Scientist: What surface does the binder cover on this target, the DUF6285 domain-containing protein?

Colleague: A mostly helical one, where aromatic and aliphatic side chains lie among histidines and charged groups. Every structure and outcome here is computed by structure prediction, with no binding measurements behind it.

Scientist: The target sequence is: MQDQPAAKDLVLAVREFLENVAMPKLEGHDAFHARVAANALAIVERELVIGPDSNAEEAARLRSLLGEDGSLHDLNVKLCDAISEGRMTLDTQGLADHLWLTTLTKLAIDQPRYAAYRRAKDTIAELDA

The starting design, a 94-residue helical minibinder, is: SRKRELLKMSAQLFLRQAIIQLLLRNPEDEDVEEKAEEIIEEFEEILDIEDEEEFEEKLEELLEKYEGSDNEFIRGVADNFRQHNAIYQLLKFN

Co-folded model of the target and the binder:
């Protein structure tokens, strides 16, 4: 696995340019779309920081649940197949906890200020015991 | 309930991705901004639904509406949600 400090640094620089230089000079429609673009870059920044470790942890849980190896994508396809074919349910040991952890990580990357996410992460830490 | 919270969080993720794609791919289209506002309003209405079965029914209706959208990115996100979201699959088959 190669580190990505140049990619993260470039994305941060572009986002900071949009927020601190471009957006203050824009109005209305253009300012709104610049904000959307900056928000999208912030998601990419968090993916670059959080994603490598969280993807590895997600894959490890999936291998344990499925008893198989594969790419993270292939494992998630197999998870969905197992659920839709009835081989896994909410009673399957570890499935609910896996889904909670995966969803919280995706929210940490996508929208860390979402109030329900912030409340849920403390609750999940208590329930995983 | 835990199932309801998982489904709401998954729907919120879907909404954000669909809106970002719609707006960024159509930067000069004022109709796209109005469409995005409509989508946000529709989700806000269903996120307030407390009854789990009613929430699931309204979410399904919304996914069906988006699958019929003339916007390719909205259709794609809805299709992805149905096929690759394990939480949605769990709810549909349990």
């Amino acid at each position: 696995m190669q580190d990505q400090p140049a990619a993260k640094d470039l994305v941060l620089a572009v986002r900071e340019f949009l927020e601190n230089v471009a957006m203050p000079k824009l109005e209305g429609h253009d300012a709104f779309h610049a904000r959307v673009a900056a928000n999208a870059l912030a998601i990419v920044e968090r993916e670059l920081v959080i994603g490598p470790d969280s993807n590895a942890e997600e894959a490890a849980r999936l291998r344990s649940l499925l008893g198989e190896d594969g790419s993270l994508h292939d494992l998630n396809v197999k998870l969905c197949d197992a659920i839709s074919e009835g081989r896994m349910t909410l009673d399957t040991q570890g499935l609910a906890d896996h889904l909670w952890l995966t969803t919280l990580t995706k929210l940490a990357i996508d929208q860390p200020r979402y109030a329900a996410y912030r409340r849920a992460k403390d609750t999940i830490a208590e329930l995983d015991a | 309930s835990r199932k309801r919270e998982l489904l709401k969080m998954s729907a919120q993720l879907f909404l954000r991705q669909a809106i970002i794609q719609l707006l960024l791919r159509n930067p000069e289209d004022e109709d796209v901004e109005e469409k995005a506002e409509e989508i946000i309003e529709e989700f806000e209405e269903i996120l307030d639904i407390e009854d789990e079965e009613e929430f699931e029914e309204k979410l399904e209706e919304l996914l069906e509406k988006y699958e019929g959208s003339d916007n390719e990115f909205i259709r794609g996100v809805a299709d992805n949600f149905r096929q690759h979201n394990a939480i949605y699959q769990l709810l549909k088959f349990n």

Each step makes a mutation in the incumbent, the best design so far, and is compared with it. What happens with I20P, in the binder's first helix?

Colleague: I20 only grazes target V36, A40 and I43. The mutation ranks lower, so the starting design stays. Proline keeps just a glancing contact with V36. It lacks a backbone amide hydrogen, so it probably disturbs a helix that supplies much of the interface.

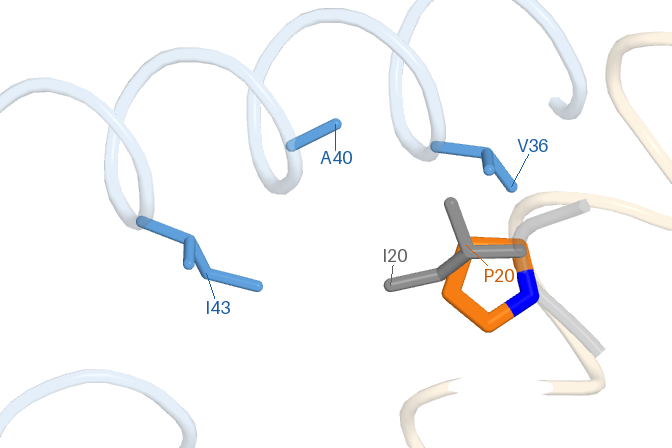
I20P beside target V36, A40 and I43, with the old side chain gray, the new one orange and target residues blue. These views use one predicted model apiece and draw its polar contacts as dashes; some don't hold up in repeat predictions, and the text doesn't count them.

Scientist: What about E33K, in the second helix?

Colleague: Binder E33 hydrogen-bonds to target H29 and H33 and rests against H29 and F32. Lysine is predicted to weaken binding and is dropped. It still touches F32, but both hydrogen bonds disappear, as does binder Q12's packing on target Q111. The histidines seem to prefer an acceptor, which a lysine side chain cannot supply.

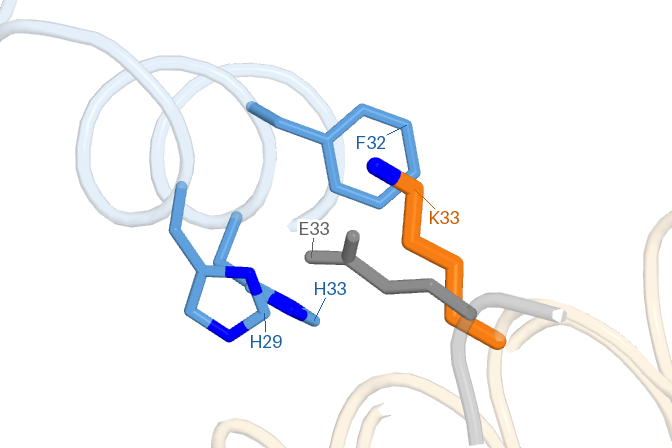
E33K with target H29, F32 and H33.

Scientist: And L23Y, back in the first helix?

Colleague: L23 lies against target F32, H33 and V36. Predicted affinity is essentially unchanged, and leucine stays. Tyrosine meets the same residues, suggesting that the patch has room for a ring.

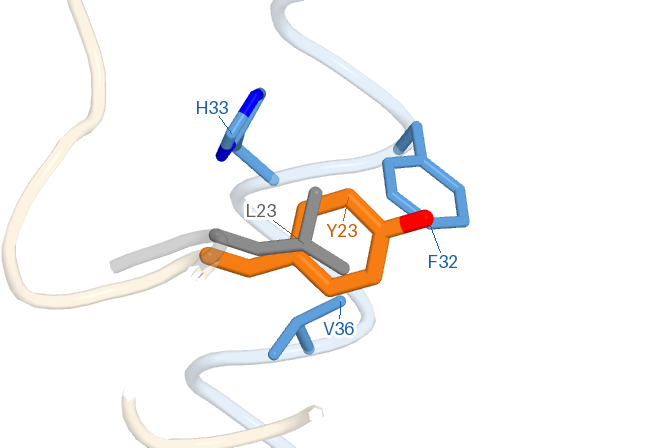
L23Y beside target F32, H33 and V36.

Scientist: How does R2E fare, at the start of that helix?

Colleague: R2 forms a salt bridge with target D97 and leans on W100. Predicted affinity falls, so arginine is retained. Glutamate keeps the W100 contact, and binder M9 picks up target A116, but the salt bridge is gone. Placing a negative charge near D97 is the likely cost.

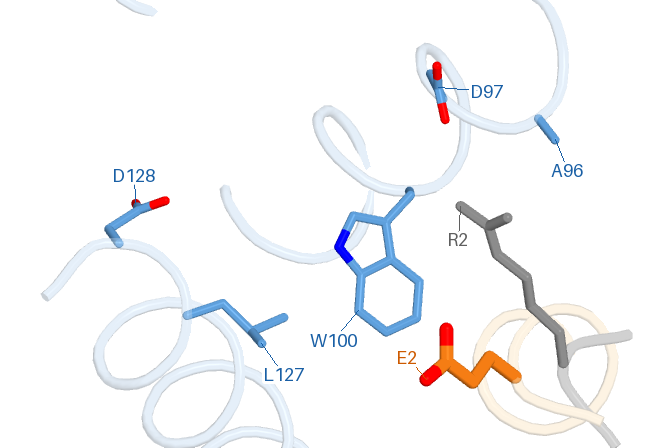
R2E with target A96, D97 and W100.

Scientist: What does L23R do?

Colleague: It replaces the leucine on target F32, H33 and V36, and the result is a predicted loss, so it is set aside. Arginine keeps F32 and V36 but loses H33. Binder E33 also loses its hydrogen bond to target H29, and binder Q89 its contact with target C80. A charged group probably suits this largely nonpolar patch poorly.

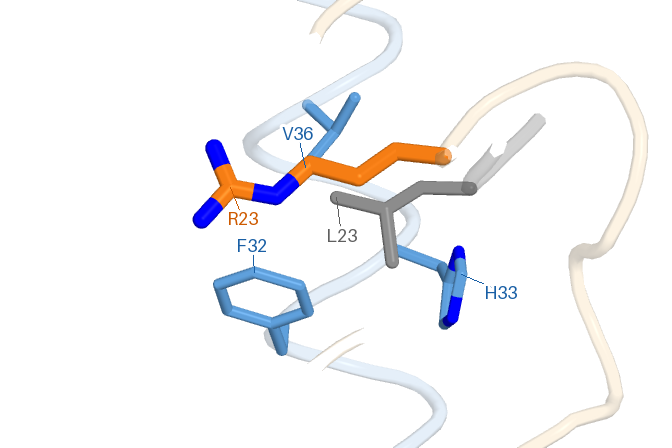
L23R near target F32, H33 and V36.

Scientist: And Q12R, midway along the first helix?

Colleague: Q12 hydrogen-bonds to target Q111 and sits against Q111 and Y114. The mutant ranks about level with the incumbent, which stays. Arginine touches both residues without the hydrogen bond, and binder L13 slips off target L107. That particular bond appears dispensable.

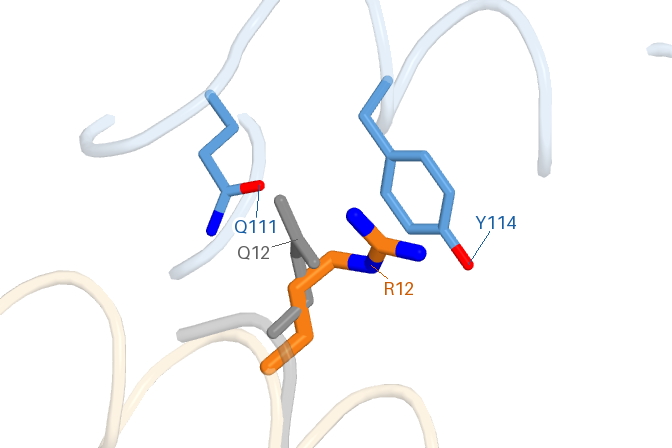
Q12R with target Q111 and Y114.

Scientist: What comes of L23F?

Colleague: Again the starting point is leucine against target F32, H33 and V36. Phenylalanine is predicted to bind better, and this design becomes the incumbent. Its partners are the same, so the ring may simply cover them more fully. Tyrosine's hydroxyl may offset that benefit through the cost of shedding water, which would also fit the predicted loss with arginine.

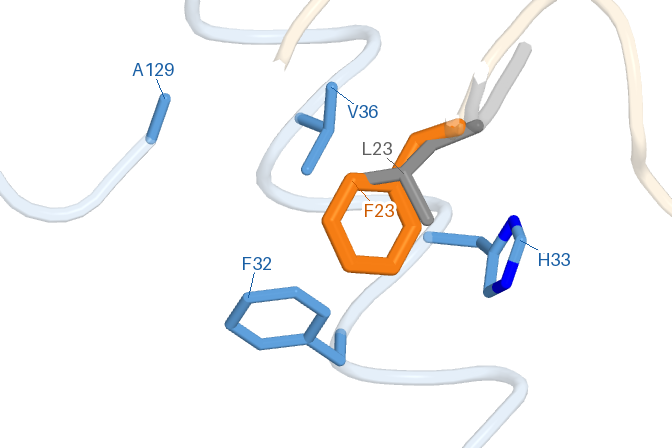
L23F among target F32, H33 and V36.

Scientist: With F23 carried forward, what about I40E in the second helix?

Colleague: I40 has no lasting contact with the target. This step ranks lower and is discarded. Glutamate makes no such contact either, so the interface offers no explanation. Isoleucine may help hold the binder's own helices together.

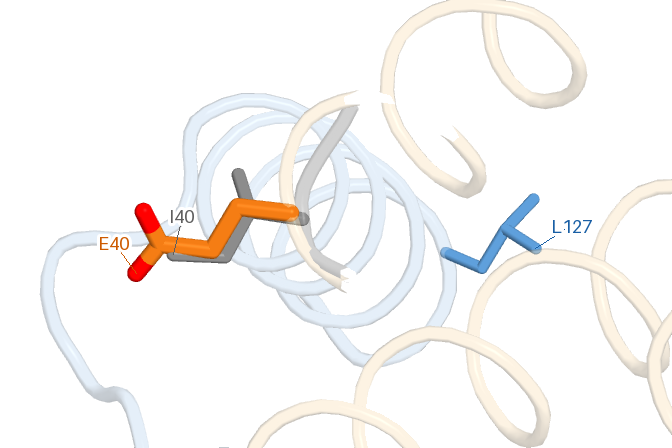
I40E with target L127.

Scientist: How about M9V, in the first helix?

Colleague: In the incumbent, M9 spreads across target W100, T103, L104, L107 and A116. Predicted affinity falls sharply, and methionine stays. Valine reaches only T103 and L107. Binder R16 gains a salt bridge with target D110, and binder N94 touches target T89, without making up the difference. Valine is probably too short for this surface, and its branching near the backbone is less suited to a helix.

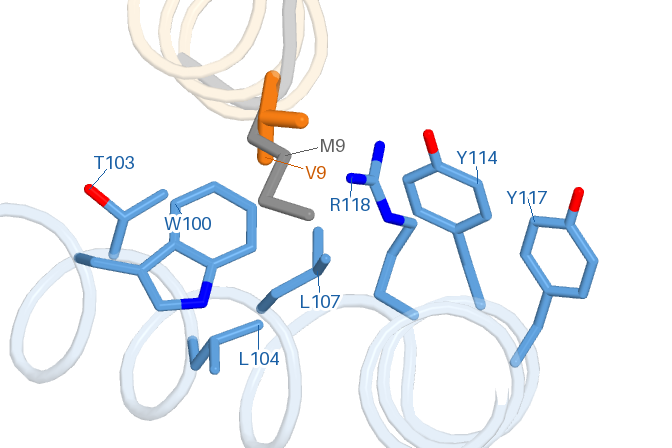
M9V with target W100, T103, L104 and L107.

Scientist: What follows from V32Y, in the second helix?

Colleague: Binder V32 just brushes target H33. The mutant is predicted to bind worse and is not kept. Despite its size, tyrosine finds no stable partner on the target. It might crowd its own neighbors, though the contacts leave the cause unclear.

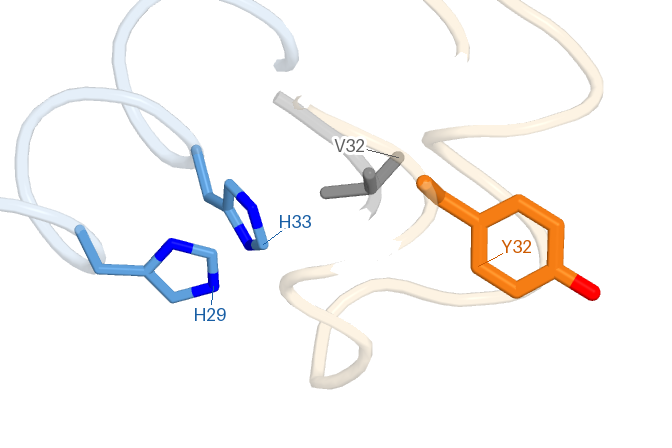
V32Y near target H29 and H33.

Scientist: And N80F, in the fourth helix?

Colleague: Binder N80 makes no consistent target contact. The mutation is a predicted loss, leaving the incumbent in place. Phenylalanine does not engage the target either, and a new hydrogen bond from binder Q12 to target Y114 does not explain the decline.

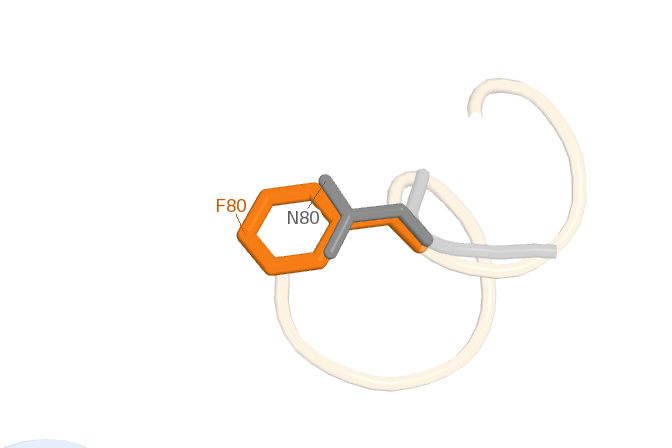
N80F, with no target residue close enough to draw.

Scientist: What happens with E33A?

Colleague: In this incumbent, binder E33 hydrogen-bonds to target H29 and touches F32. Alanine ranks lower, so glutamate remains. Both contacts vanish, and binder R16 stops packing against target D110. Since alanine and lysine both bring predicted losses, glutamate's own interactions probably matter, beyond any penalty for a positive charge.

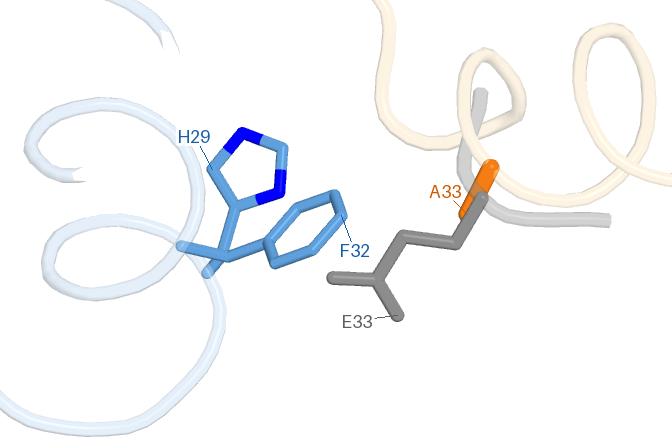
E33A beside target H29 and F32.

Scientist: How does L63F turn out, in the third helix?

Colleague: L63 has no persistent contact with the target. The mutation is predicted to strengthen binding and joins F23 in a new incumbent. F63 also stays off the target. Elsewhere, binder R2 gains target A96 and binder I87 gains target T103, while binder F93 leaves target S84. The larger side chain may adjust the binder's internal packing, but that is an indirect inference.

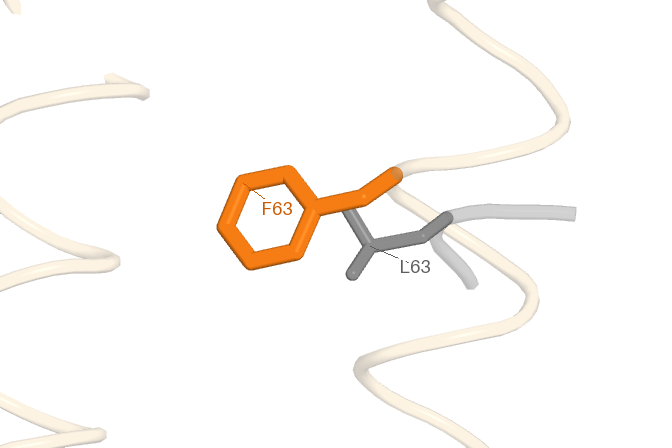
L63F, with no target residue within drawing range.

Scientist: From that design, what does E5V do in the first helix?

Colleague: E5 rests on target W100. Predicted affinity holds about steady, and the mutation is not adopted. Valine touches W100 too, so the contact apparently does not need a charge.

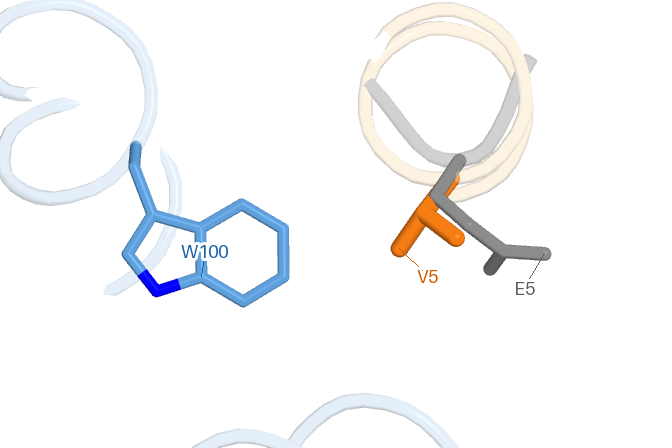
E5V beside target W100.

Scientist: And G76A, in the fourth helix?

Colleague: G76 has no regular partner on the target. The ranking hardly moves, so glycine stays. Alanine adds no contact, and its usual preference for helices brings no evident benefit.

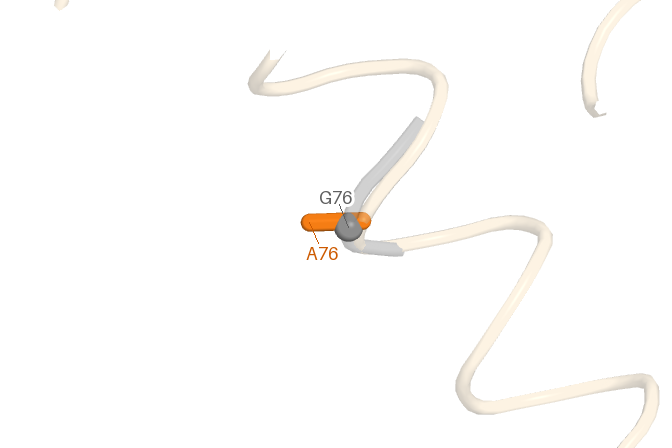
G76A, with no target residue near enough to show.

Scientist: What about L13N, in the first helix?

Colleague: L13 nestles against target K106, L107 and D110. This is a large predicted loss, and leucine is retained. Asparagine touches L107 and D110 and hydrogen-bonds to D110 and Q111, but loses K106. Other contacts shift in both directions, with losses including binder Q12's backbone hydrogen bond to target Q111 and binder I87's contact with target T103. The new hydrogen bonds probably cannot repay the cost of burying an amide where leucine provides nonpolar packing.

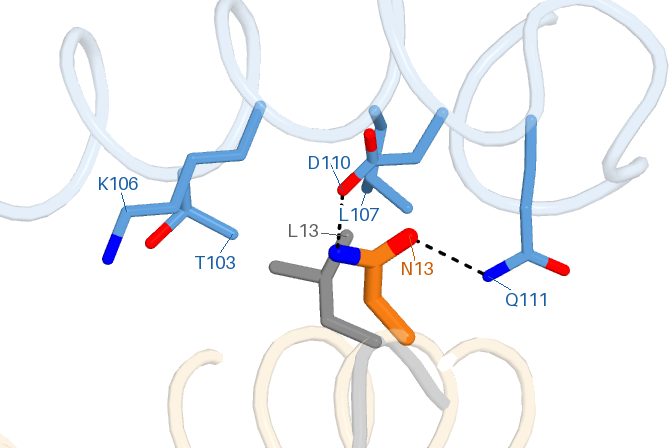
L13N among target K106, L107, D110 and Q111.

Scientist: How does N26T fare, in the loop after that helix?

Colleague: N26 only skims target H33. Predicted binding is much the same, and the incumbent stands. Threonine has no lasting target contact, suggesting that the original touch contributes little.

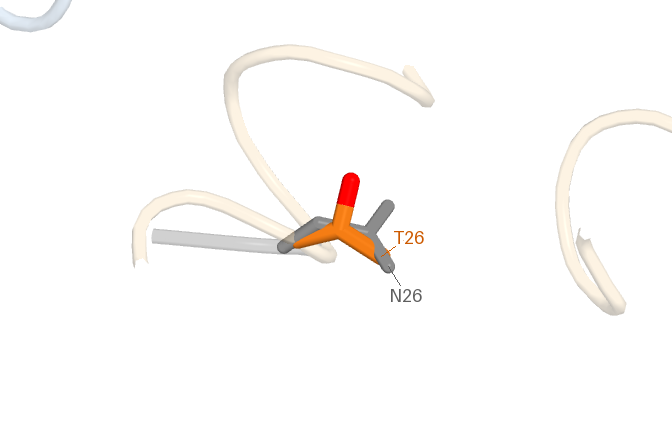
N26T, with no target residue close enough to appear.

Scientist: And A86L, in the fifth helix?

Colleague: A86 sits against target L79. Leucine is predicted to bind worse, so alanine stays. The larger side chain reaches target L79, C80, I83 and L99, but binder I87 loses target T103 and binder Q89 loses target S84. Its bulk may wedge the helix away from its other partners.

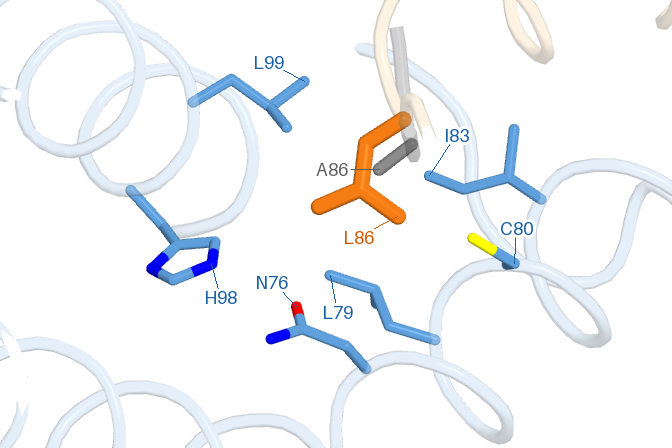
A86L with target L79, C80, I83 and L99.

Scientist: Which design comes out best overall?

Colleague: The one carrying L23F and L63F. It ranks far higher than the start, and its interface is predicted with confidence. Its sequence is: SRKRELLKMSAQLFLRQAIIQLFLRNPEDEDVEEKAEEIIEEFEEILDIEDEEEFEEKLEELFEKYEGSDNEFIRGVADNFRQHNAIYQLLKFN

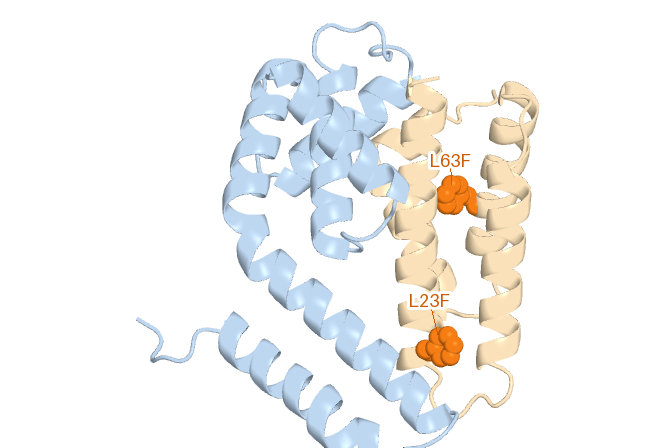
The final complex, with the target pale blue, the binder pale orange and the side chains changed by L23F and L63F as orange spheres.

Scientist: So what does this target want from a binder?

Colleague: The predictions favor nonpolar anchors along the binder's first helix: a long methionine at 9 against target W100, T103 and L107, leucine at 13 against target K106, L107 and D110, and phenylalanine at 23 on target F32, H33 and V36. Around these, they favor binder R2 paired with target D97 and binder E33 hydrogen-bonded to target H29. Small alanine is preferred to leucine at binder position 86, facing target L79, and phenylalanine to leucine at 63, away from the interface. Binder positions 5, 12, 26 and 76 tolerate the one substitution tried at each.

Above all, the predictions argue against shortening binder M9 or making L13 polar. They also disfavor proline at 20, arginine at 23, reversing the charge at 2 and removing the carboxylate at 33. Even binder positions with little or no target contact need care, since bulk at 32 or 80 and charge at 40 each lower predicted affinity.